Editing a minibinder against a bacterial cupin domain protein

The starting design was a helical minibinder of 82 residues, set against a cupin domain-containing protein from bacteria. Its second helix lay across the middle of the site, flanked by its first and fourth helices.

Target sequence: MKRKLFAALIPGLLILSAPAWAQQGFFVKPLVEQKVTELPPGDLFWHLATFATKDQAQAAAGPLGLVAEYDGKVWLFRLGRAGEGTAGGTRVAEIGPIPRITAQEYLLRVNEAGGPKGSATAAHTHPGSEAFYVLKGELSQKTPHGVARLTAGQSMVGHGTDTPMVVSNSGSDDLREFALFVVDASKPFSSPAQLQ

Starting binder sequence: MDEKLELLIAAFEYIEEAIKKNENPEDALLQIWFFVFAQNTKEIYEKAIEKLKELIEKFKDNKAVKHLEKYKKFIEKKLKKL

In silico complex, binder last:
Amino acid sequence: MKRKLFAALIPGLLILSAPAWAQQGFFVKPLVEQKVTELPPGDLFWHLATFATKDQAQAAAGPLGLVAEYDGKVWLFRLGRAGEGTAGGTRVAEIGPIPRITAQEYLLRVNEAGGPKGSATAAHTHPGSEAFYVLKGELSQKTPHGVARLTAGQSMVGHGTDTPMVVSNSGSDDLREFALFVVDASKPFSSPAQLQ
Amino acid sequence: MDEKLELLIAAFEYIEEAIKKNENPEDALLQIWFFVFAQNTKEIYEKAIEKLKELIEKFKDNKAVKHLEKYKKFIEKKLKKL
Repeated sequence: MKRKLFAALIPGLLILSAPAWAQQGFFVKPLVEQKVTELPPGDLFWHLATFATKDQAQAAAGPLGLVAEYDGKVWLFRLGRAGEGTAGGTRVAEIGPIPRITAQEYLLRVNEAGGPKGSATAAHTHPGSEAFYVLKGELSQKTPHGVARLTAGQSMVGHGTDTPMVVSNSGSDDLREFALFVVDASKPFSSPAQLQ
Repeated sequence: MDEKLELLIAAFEYIEEAIKKNENPEDALLQIWFFVFAQNTKEIYEKAIEKLKELIEKFKDNKAVKHLEKYKKFIEKKLKKL
């Protein structure tokens, strides 16, 4: 294969599948995101639910809901108040209260993340909050505040803006988790950091 | 190790194309940071630094340069500690 043909296939390969280097060890893959200019005042929670169809999830999403297909299911990730239901869906989790930030524009994002046993991120930060929901395996998060551990079905909120963290698979099987973000859209989504 | 170097080179080719298209390379940079840290070898750190230097020079007026410099700084710190 000539170099020009290989170069043409590289863009197509990036469209069709995640790059091989991105699947080595602990991976992070954007699942769905949107930008909003306002968030409601008061305490906010991530409401996670599954739906039979994408149309049903989108009808329930509102301006602060993100819809994605993942692992044969239709998911809705919606910011709302404590105790809000999700009409037409099967409730999975309520995670919060989310540490608040003030920004001119917010990025709401959900990443799929995880990796094989023993894998870990490097130390890094985000310009806002990160919440976690574990689908499979065991997640550990190390920050200056200590170490938190979660297993399948469990969730937590992180410590908020610019807190250095290392996230790892501390279990014996593959880790799969959702990372849910409310961050300042004007700043880099992630930055490298050092964790003592 | 040849396979790990090939993966790293491919990752930086992806970054270069993203910058050329005025696309945001930040997610790929984070994955490179996780990848090189996981390898934790002199050869991988040195190659990553070499590639980051090349991109910074090539795109010196691009807003991506601040992100490239930040990752290069942290990779250089890791190399010094080996």

Helix 1 of the binder rested on the target's helical W21 and Q24. Helix 2 reached those residues too, along with strand residues F27, V28 and R109 and the loop from T121 to H124. Helices 2 and 4 shared a second target loop, from P188 to Q194. Every structure and binding effect here is a prediction, presumably a reasonable guess, and none was measured.

Each step was compared with the current lead, initially the starting design. Edited positions always belong to the binder.

The first step changed F to H at position 35 and K to N at position 77. Predicted affinity decreased sharply. F35, on helix 2, had lain against the target's Q24, while K77, on helix 4, only grazed the target's Q194. The variant could not be placed reliably. A more polar ring at 35 may have packed less well, but the edits were not tested separately.

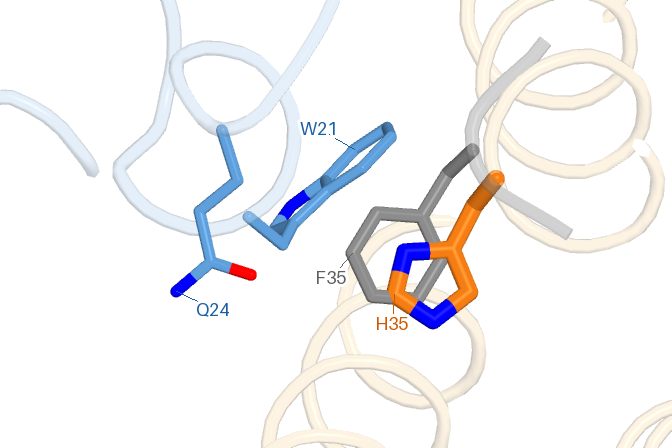
F to H at position 35 near target W21 and Q24, with the old side chain in gray, the new one in orange and target residues in blue. Dashes in these pictures mark polar contacts in a single prediction; the discussion ignores those that don't recur across predictions.

Next came F to M at position 37 and F to Y at position 74, a pair predicted to weaken binding. On helix 2, methionine kept the phenylalanine's contact with target A122. On helix 4, tyrosine still met target P192 and A193 but no longer Q194. The added hydroxyl may have fitted poorly along this loop, though the methionine could also have contributed.

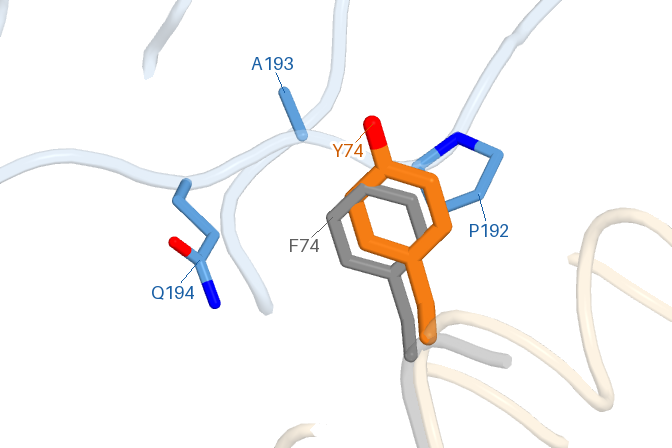
F to Y at position 74, with target P192, A193 and Q194.

Changing D to S at position 27 was expected to hurt considerably. This helix 2 aspartate had formed a salt bridge with the target's R109, and without it no dependable binding arrangement emerged. Serine is shorter and uncharged, so the result suggested that the charge pair helped anchor the helix.

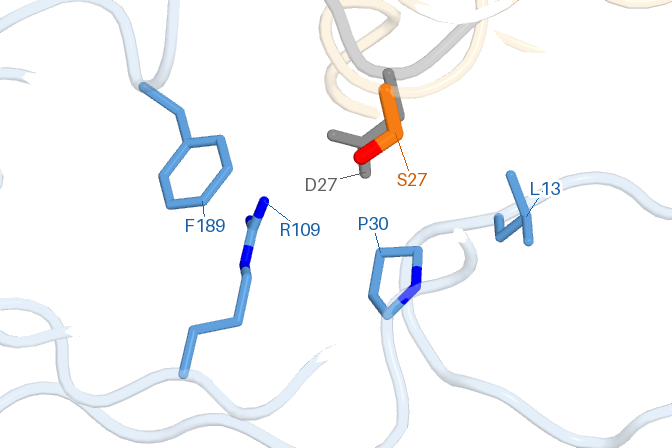
D to S at position 27, with target L13, P30, R109 and F189.

With Y to F at position 14, on helix 1, predicted affinity fell steeply. The tyrosine had packed against target W21, and the variant's position on the target was uncertain. Phenylalanine keeps the ring and lacks only the hydroxyl, so that packing contact does not explain the loss.

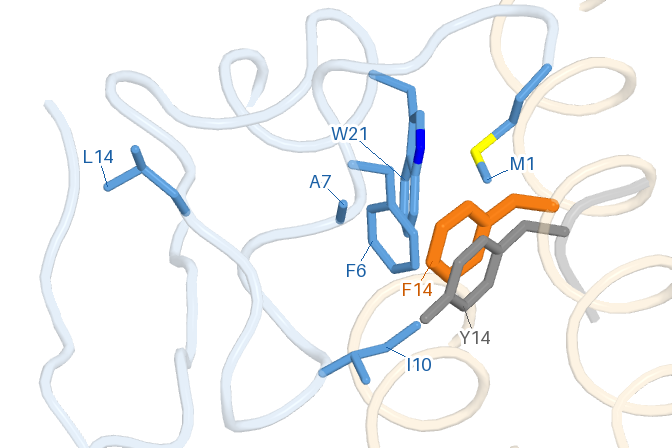
Y to F at position 14, with target M1, F6, A7, I10, L14 and W21.

The following step combined Y to E at position 14 with Y replacing F at position 74, and was predicted to weaken binding greatly. No reliable complex was obtained. Glutamate put a charge where a ring had met target W21, while position 74 again carried a hydroxyl where it had faced target P192 to Q194. Either edit could have been responsible.

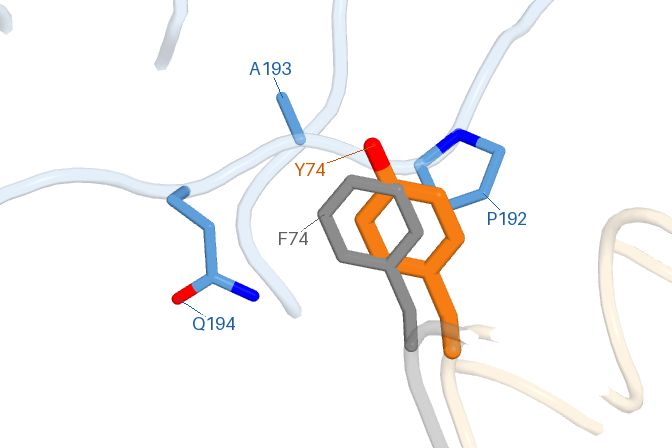
F to Y at position 74, alongside target P192, A193 and Q194.

K to L at position 4, together with F to Q at position 35, was expected to hurt badly. Both original residues had engaged target Q24, the helix 1 lysine by a hydrogen bond and the phenylalanine by packing. Leucine's side chain cannot make that bond, and glutamine lacks the broad nonpolar face. The variant found no convincing placement, and the two effects could not be separated.

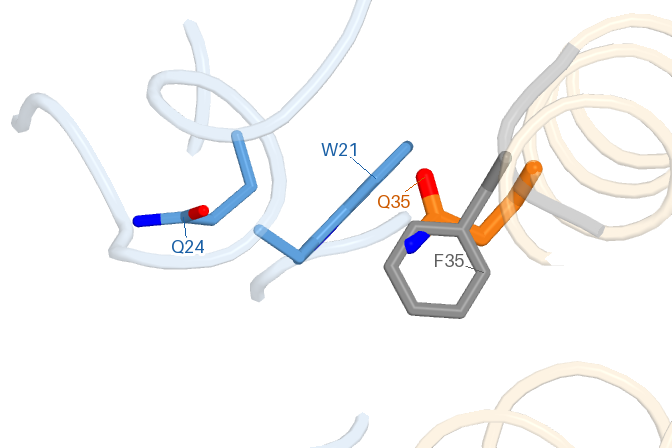
F to Q at position 35, with target W21 and Q24.

The edit F to L at position 34 brought a large decrease in predicted affinity. From helix 2, the phenylalanine had fitted against T121, A122 and H124 of the target loop. With leucine, the binding arrangement became uncertain. Both side chains are hydrophobic, which suggested that the size and flatness of the ring mattered.

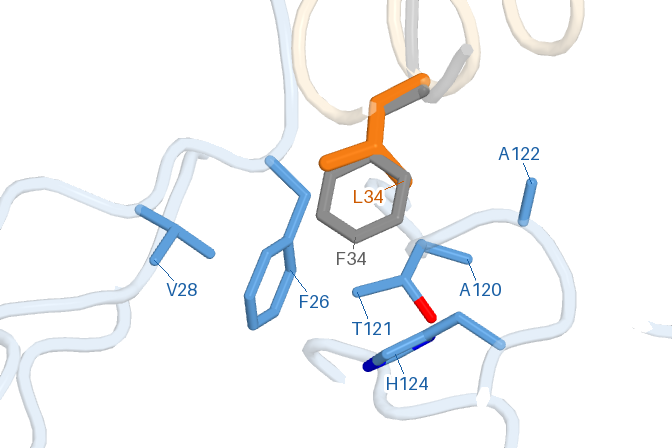
F to L at position 34, laid onto the earlier design's pose, with target F26, V28, A120, T121, A122 and H124.

Changing K to I at position 77 was predicted to strengthen binding. Where lysine had hardly reached target Q194, isoleucine packed against it, and the binder's K81 gained a hydrogen bond to the same residue. A compact nonpolar side chain probably offered a steadier surface than flexible lysine. This design became the current lead.

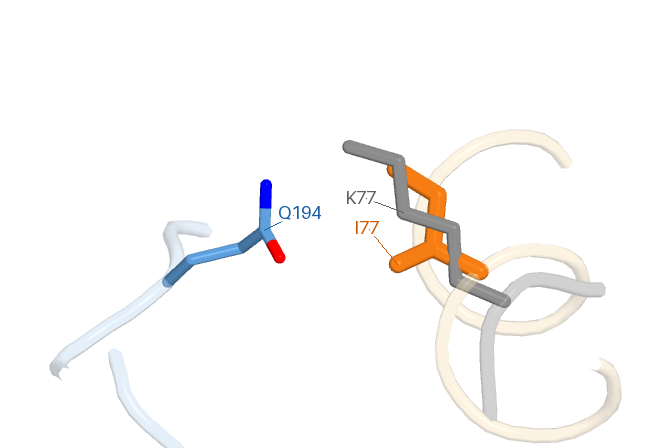
K to I at position 77, with target Q194.

On that background, F to M at position 34 and F to I at position 74 lowered predicted affinity drastically. The two rings had each covered a target loop, one at T121, A122 and H124, the other at P192 to Q194. The variant had no trustworthy pose. Aliphatic side chains may have covered these surfaces poorly, although neither edit was isolated.

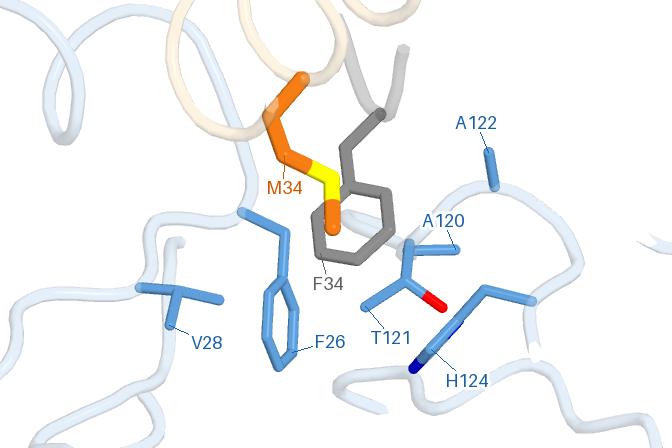
F to M at position 34, with target F26, V28, A120, T121, A122 and H124.

D to G at position 27 was predicted to weaken binding severely. Glycine removed the side chain that paired with target R109, and the binder again could not be placed with confidence. Glycine can also loosen a helix, but the missing negative charge was the simplest explanation shared with serine.

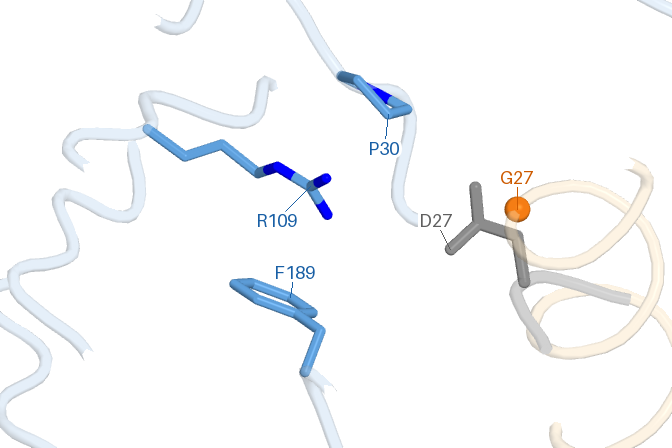
D to G at position 27, with target P30, R109 and F189.

Another step paired A to G at position 11 with Q to R at position 31, and was expected to hurt substantially. On helix 1, glycine gave up most of alanine's contact with target W21. On helix 2, arginine still packed on W21, but exchanged glutamine's hydrogen bond to the backbone of target V28 for bonds to the backbone of target A22, Q24 and F26. The new bonds apparently did not make up for what was lost at one or both positions.

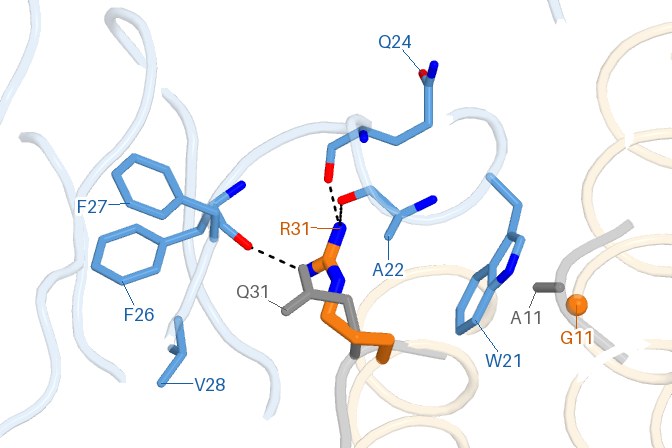
Q to R at position 31 and A to G at position 11, with target W21, A22, Q24, F26, F27 and V28.

Predicted affinity increased with W to Y at position 33, on helix 2. Tryptophan had packed on target A122 and P192 and hydrogen bonded to the backbone of A123. Tyrosine kept all this, added packing on A123 and bonded to the backbone of A193. The smaller ring with its hydroxyl seemed better suited to bridging the two target loops. Binder L30 lost contact with target H124, and binder K81 lost its bond to Q194, yet the variant became the current lead, retaining I77.

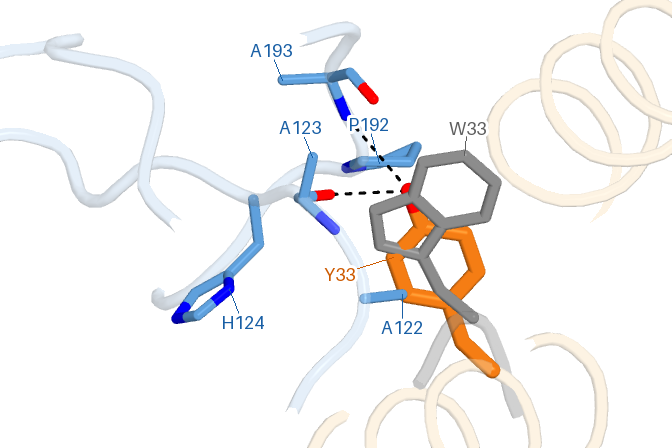
W to Y at position 33, with target A122, A123, H124, P192 and A193.

D to K at position 27 with Q to N at position 31 was expected to hurt a great deal. Lysine put a positive charge in place of the partner of target R109. Asparagine shortened a side chain that, in the current lead, touched target W21 and bonded to the backbone of target F26 and V28. No reliable pose resulted. Losing the aspartate could have sufficed, so the asparagine's effect remained unknown.

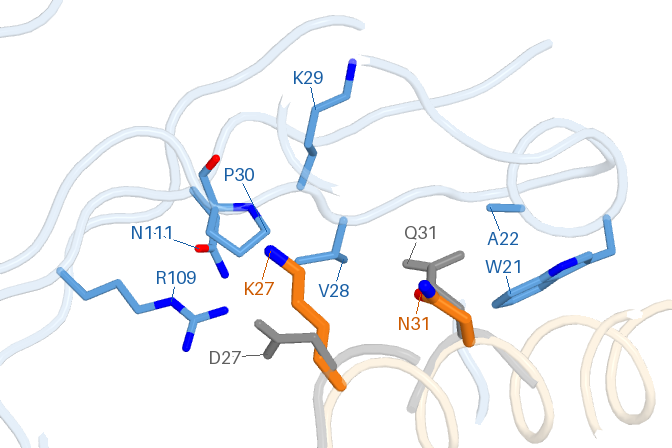
Q to N at position 31 and D to K at position 27, laid onto the earlier design's pose, with target W21, A22, V28, K29, P30, R109 and N111.

The pair A to V at position 28 and H to Q at position 67 was expected to help. On helix 2, alanine had only brushed target W21, and valine made no consistent target contact. On helix 4, glutamine kept histidine's packing on target P188 and added a hydrogen bond to the backbone of S190. The binder also shifted: its E26 traded packing on target P188 for F189, its L7 left target A20, and its Y14 left target W21. The new bond or the shift may have helped, but neither edit could be credited alone. Both were carried into the current lead.

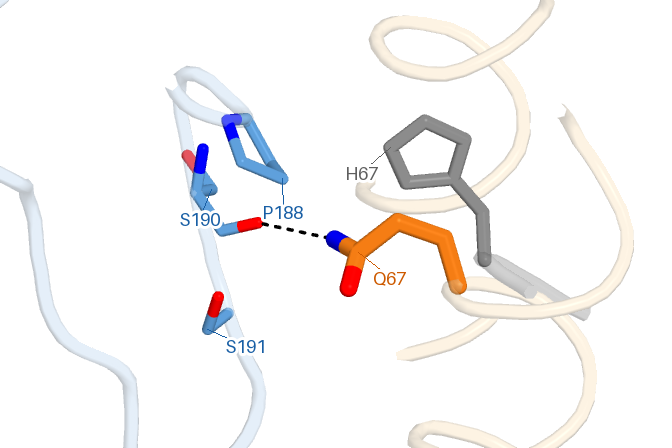
H to Q at position 67, with target P188, S190 and S191.

L to I at position 7 and Q to P at position 31 together decreased predicted affinity by a wide margin. The helix 1 leucine had packed on target W21 and Q24, whereas isoleucine scarcely reached Q24. Proline touched W21 but gave up glutamine's packing on target F27 and its bond to the V28 backbone. As the binder moved, its E26 left target F189 for the S190 backbone, and its Y33 lost the bond to target A123. Proline may have distorted helix 2, though the loosened helix 1 contact could also have mattered.

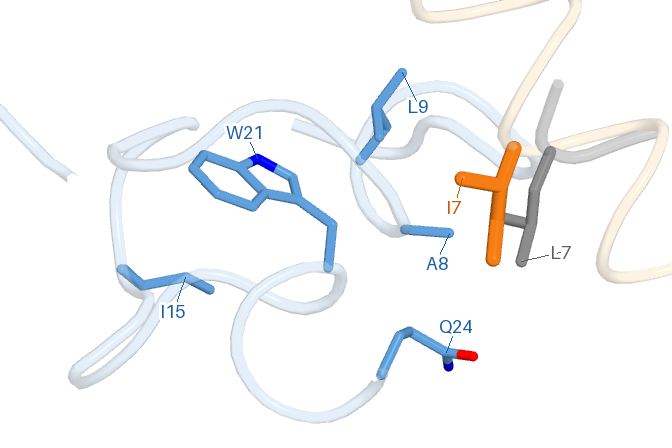
L to I at position 7, with target A8, L9, I15, W21 and Q24.

L to I at position 30, on helix 2, left predicted affinity essentially unchanged. Both side chains packed on target S190. Binder Q31 gained packing on target V28, while binder Y33 lost packing on target A123 and binder Q67 lost its bond to S190. These changes may have roughly cancelled, and the current lead kept leucine.

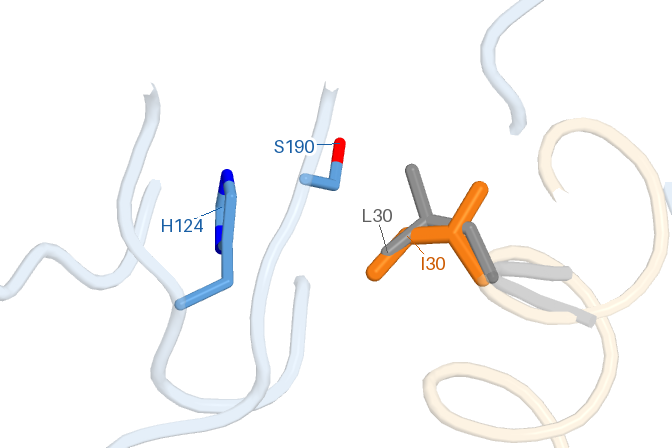
L to I at position 30, with target H124 and S190.

F to L at position 34, now made in the current lead, was predicted to weaken binding markedly. The ring by then lay against target V28 as well as T121, A122 and H124, and the leucine variant again lacked a reliable pose. The intervening edits had apparently not made the ring dispensable.

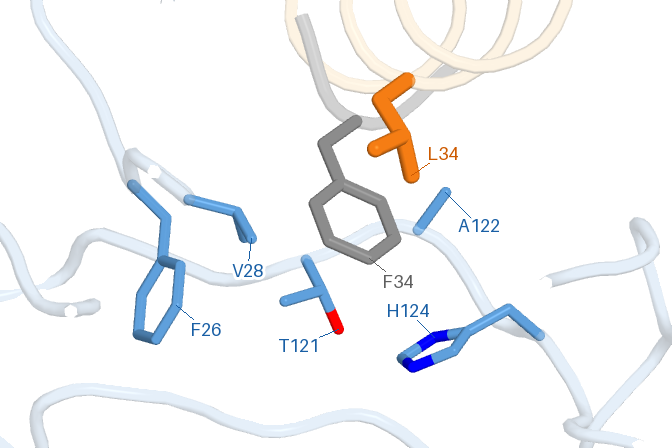
F to L at position 34, with target F26, V28, T121, A122 and H124.

With I to V at position 19 and F to L at position 34, predicted affinity dropped heavily. I19, on helix 1, had no lasting contact with the target, and the variant could not be positioned with any certainty. Leucine at 34 had done the same alone, so losing the ring against the target loop was a sufficient explanation.

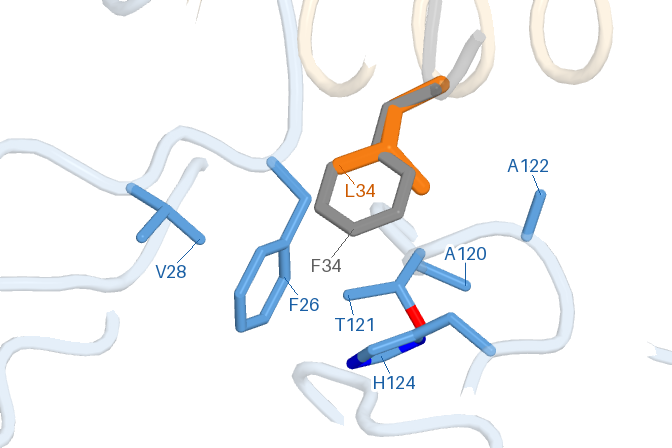
F to L at position 34, laid onto the earlier design's pose, with target F26, V28, A120, T121, A122 and H124.

The best design overall carried A to V at position 28, W to Y at position 33, H to Q at position 67 and K to I at position 77. Its interface was modelled with confidence, and its predicted affinity was far higher than that of the starting design.

Final binder sequence: MDEKLELLIAAFEYIEEAIKKNENPEDVLLQIYFFVFAQNTKEIYEKAIEKLKELIEKFKDNKAVKQLEKYKKFIEIKLKKL

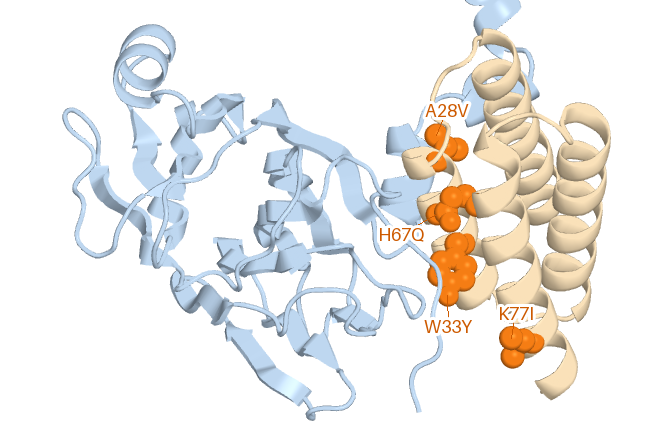
The whole final complex, with the target in pale blue, the binder in pale orange and the side chains that differ from the start as orange spheres.

The predictions favored a binder anchored through helix 2, with an aspartate at 27 paired to target R109, a phenylalanine at 34 against target V28 and the T121 to H124 loop, and a tyrosine at 33 bonding to the backbone of both target loops. Position 30 accepted either leucine or isoleucine. Keeping glutamine at 31 for the target's V28 backbone, and phenylalanine at 35 and leucine at 7 for its W21, also looked prudent, though these were changed only in pairs.

On helix 4, the predictions favored phenylalanine at 74 along target P192 to Q194 and glutamine at 67 beside target P188 and S190, again on paired evidence, the latter alongside valine at 28. Isoleucine was preferred to lysine at 77, although its contact with target Q194 was not among those of the final interface. On helix 1, tyrosine was preferred at 14, where it ended up against target L16. The clearest things to avoid, by these predictions, were removing the negative charge at 27, replacing the ring at 34 with an aliphatic side chain, and dropping the hydroxyl at 14.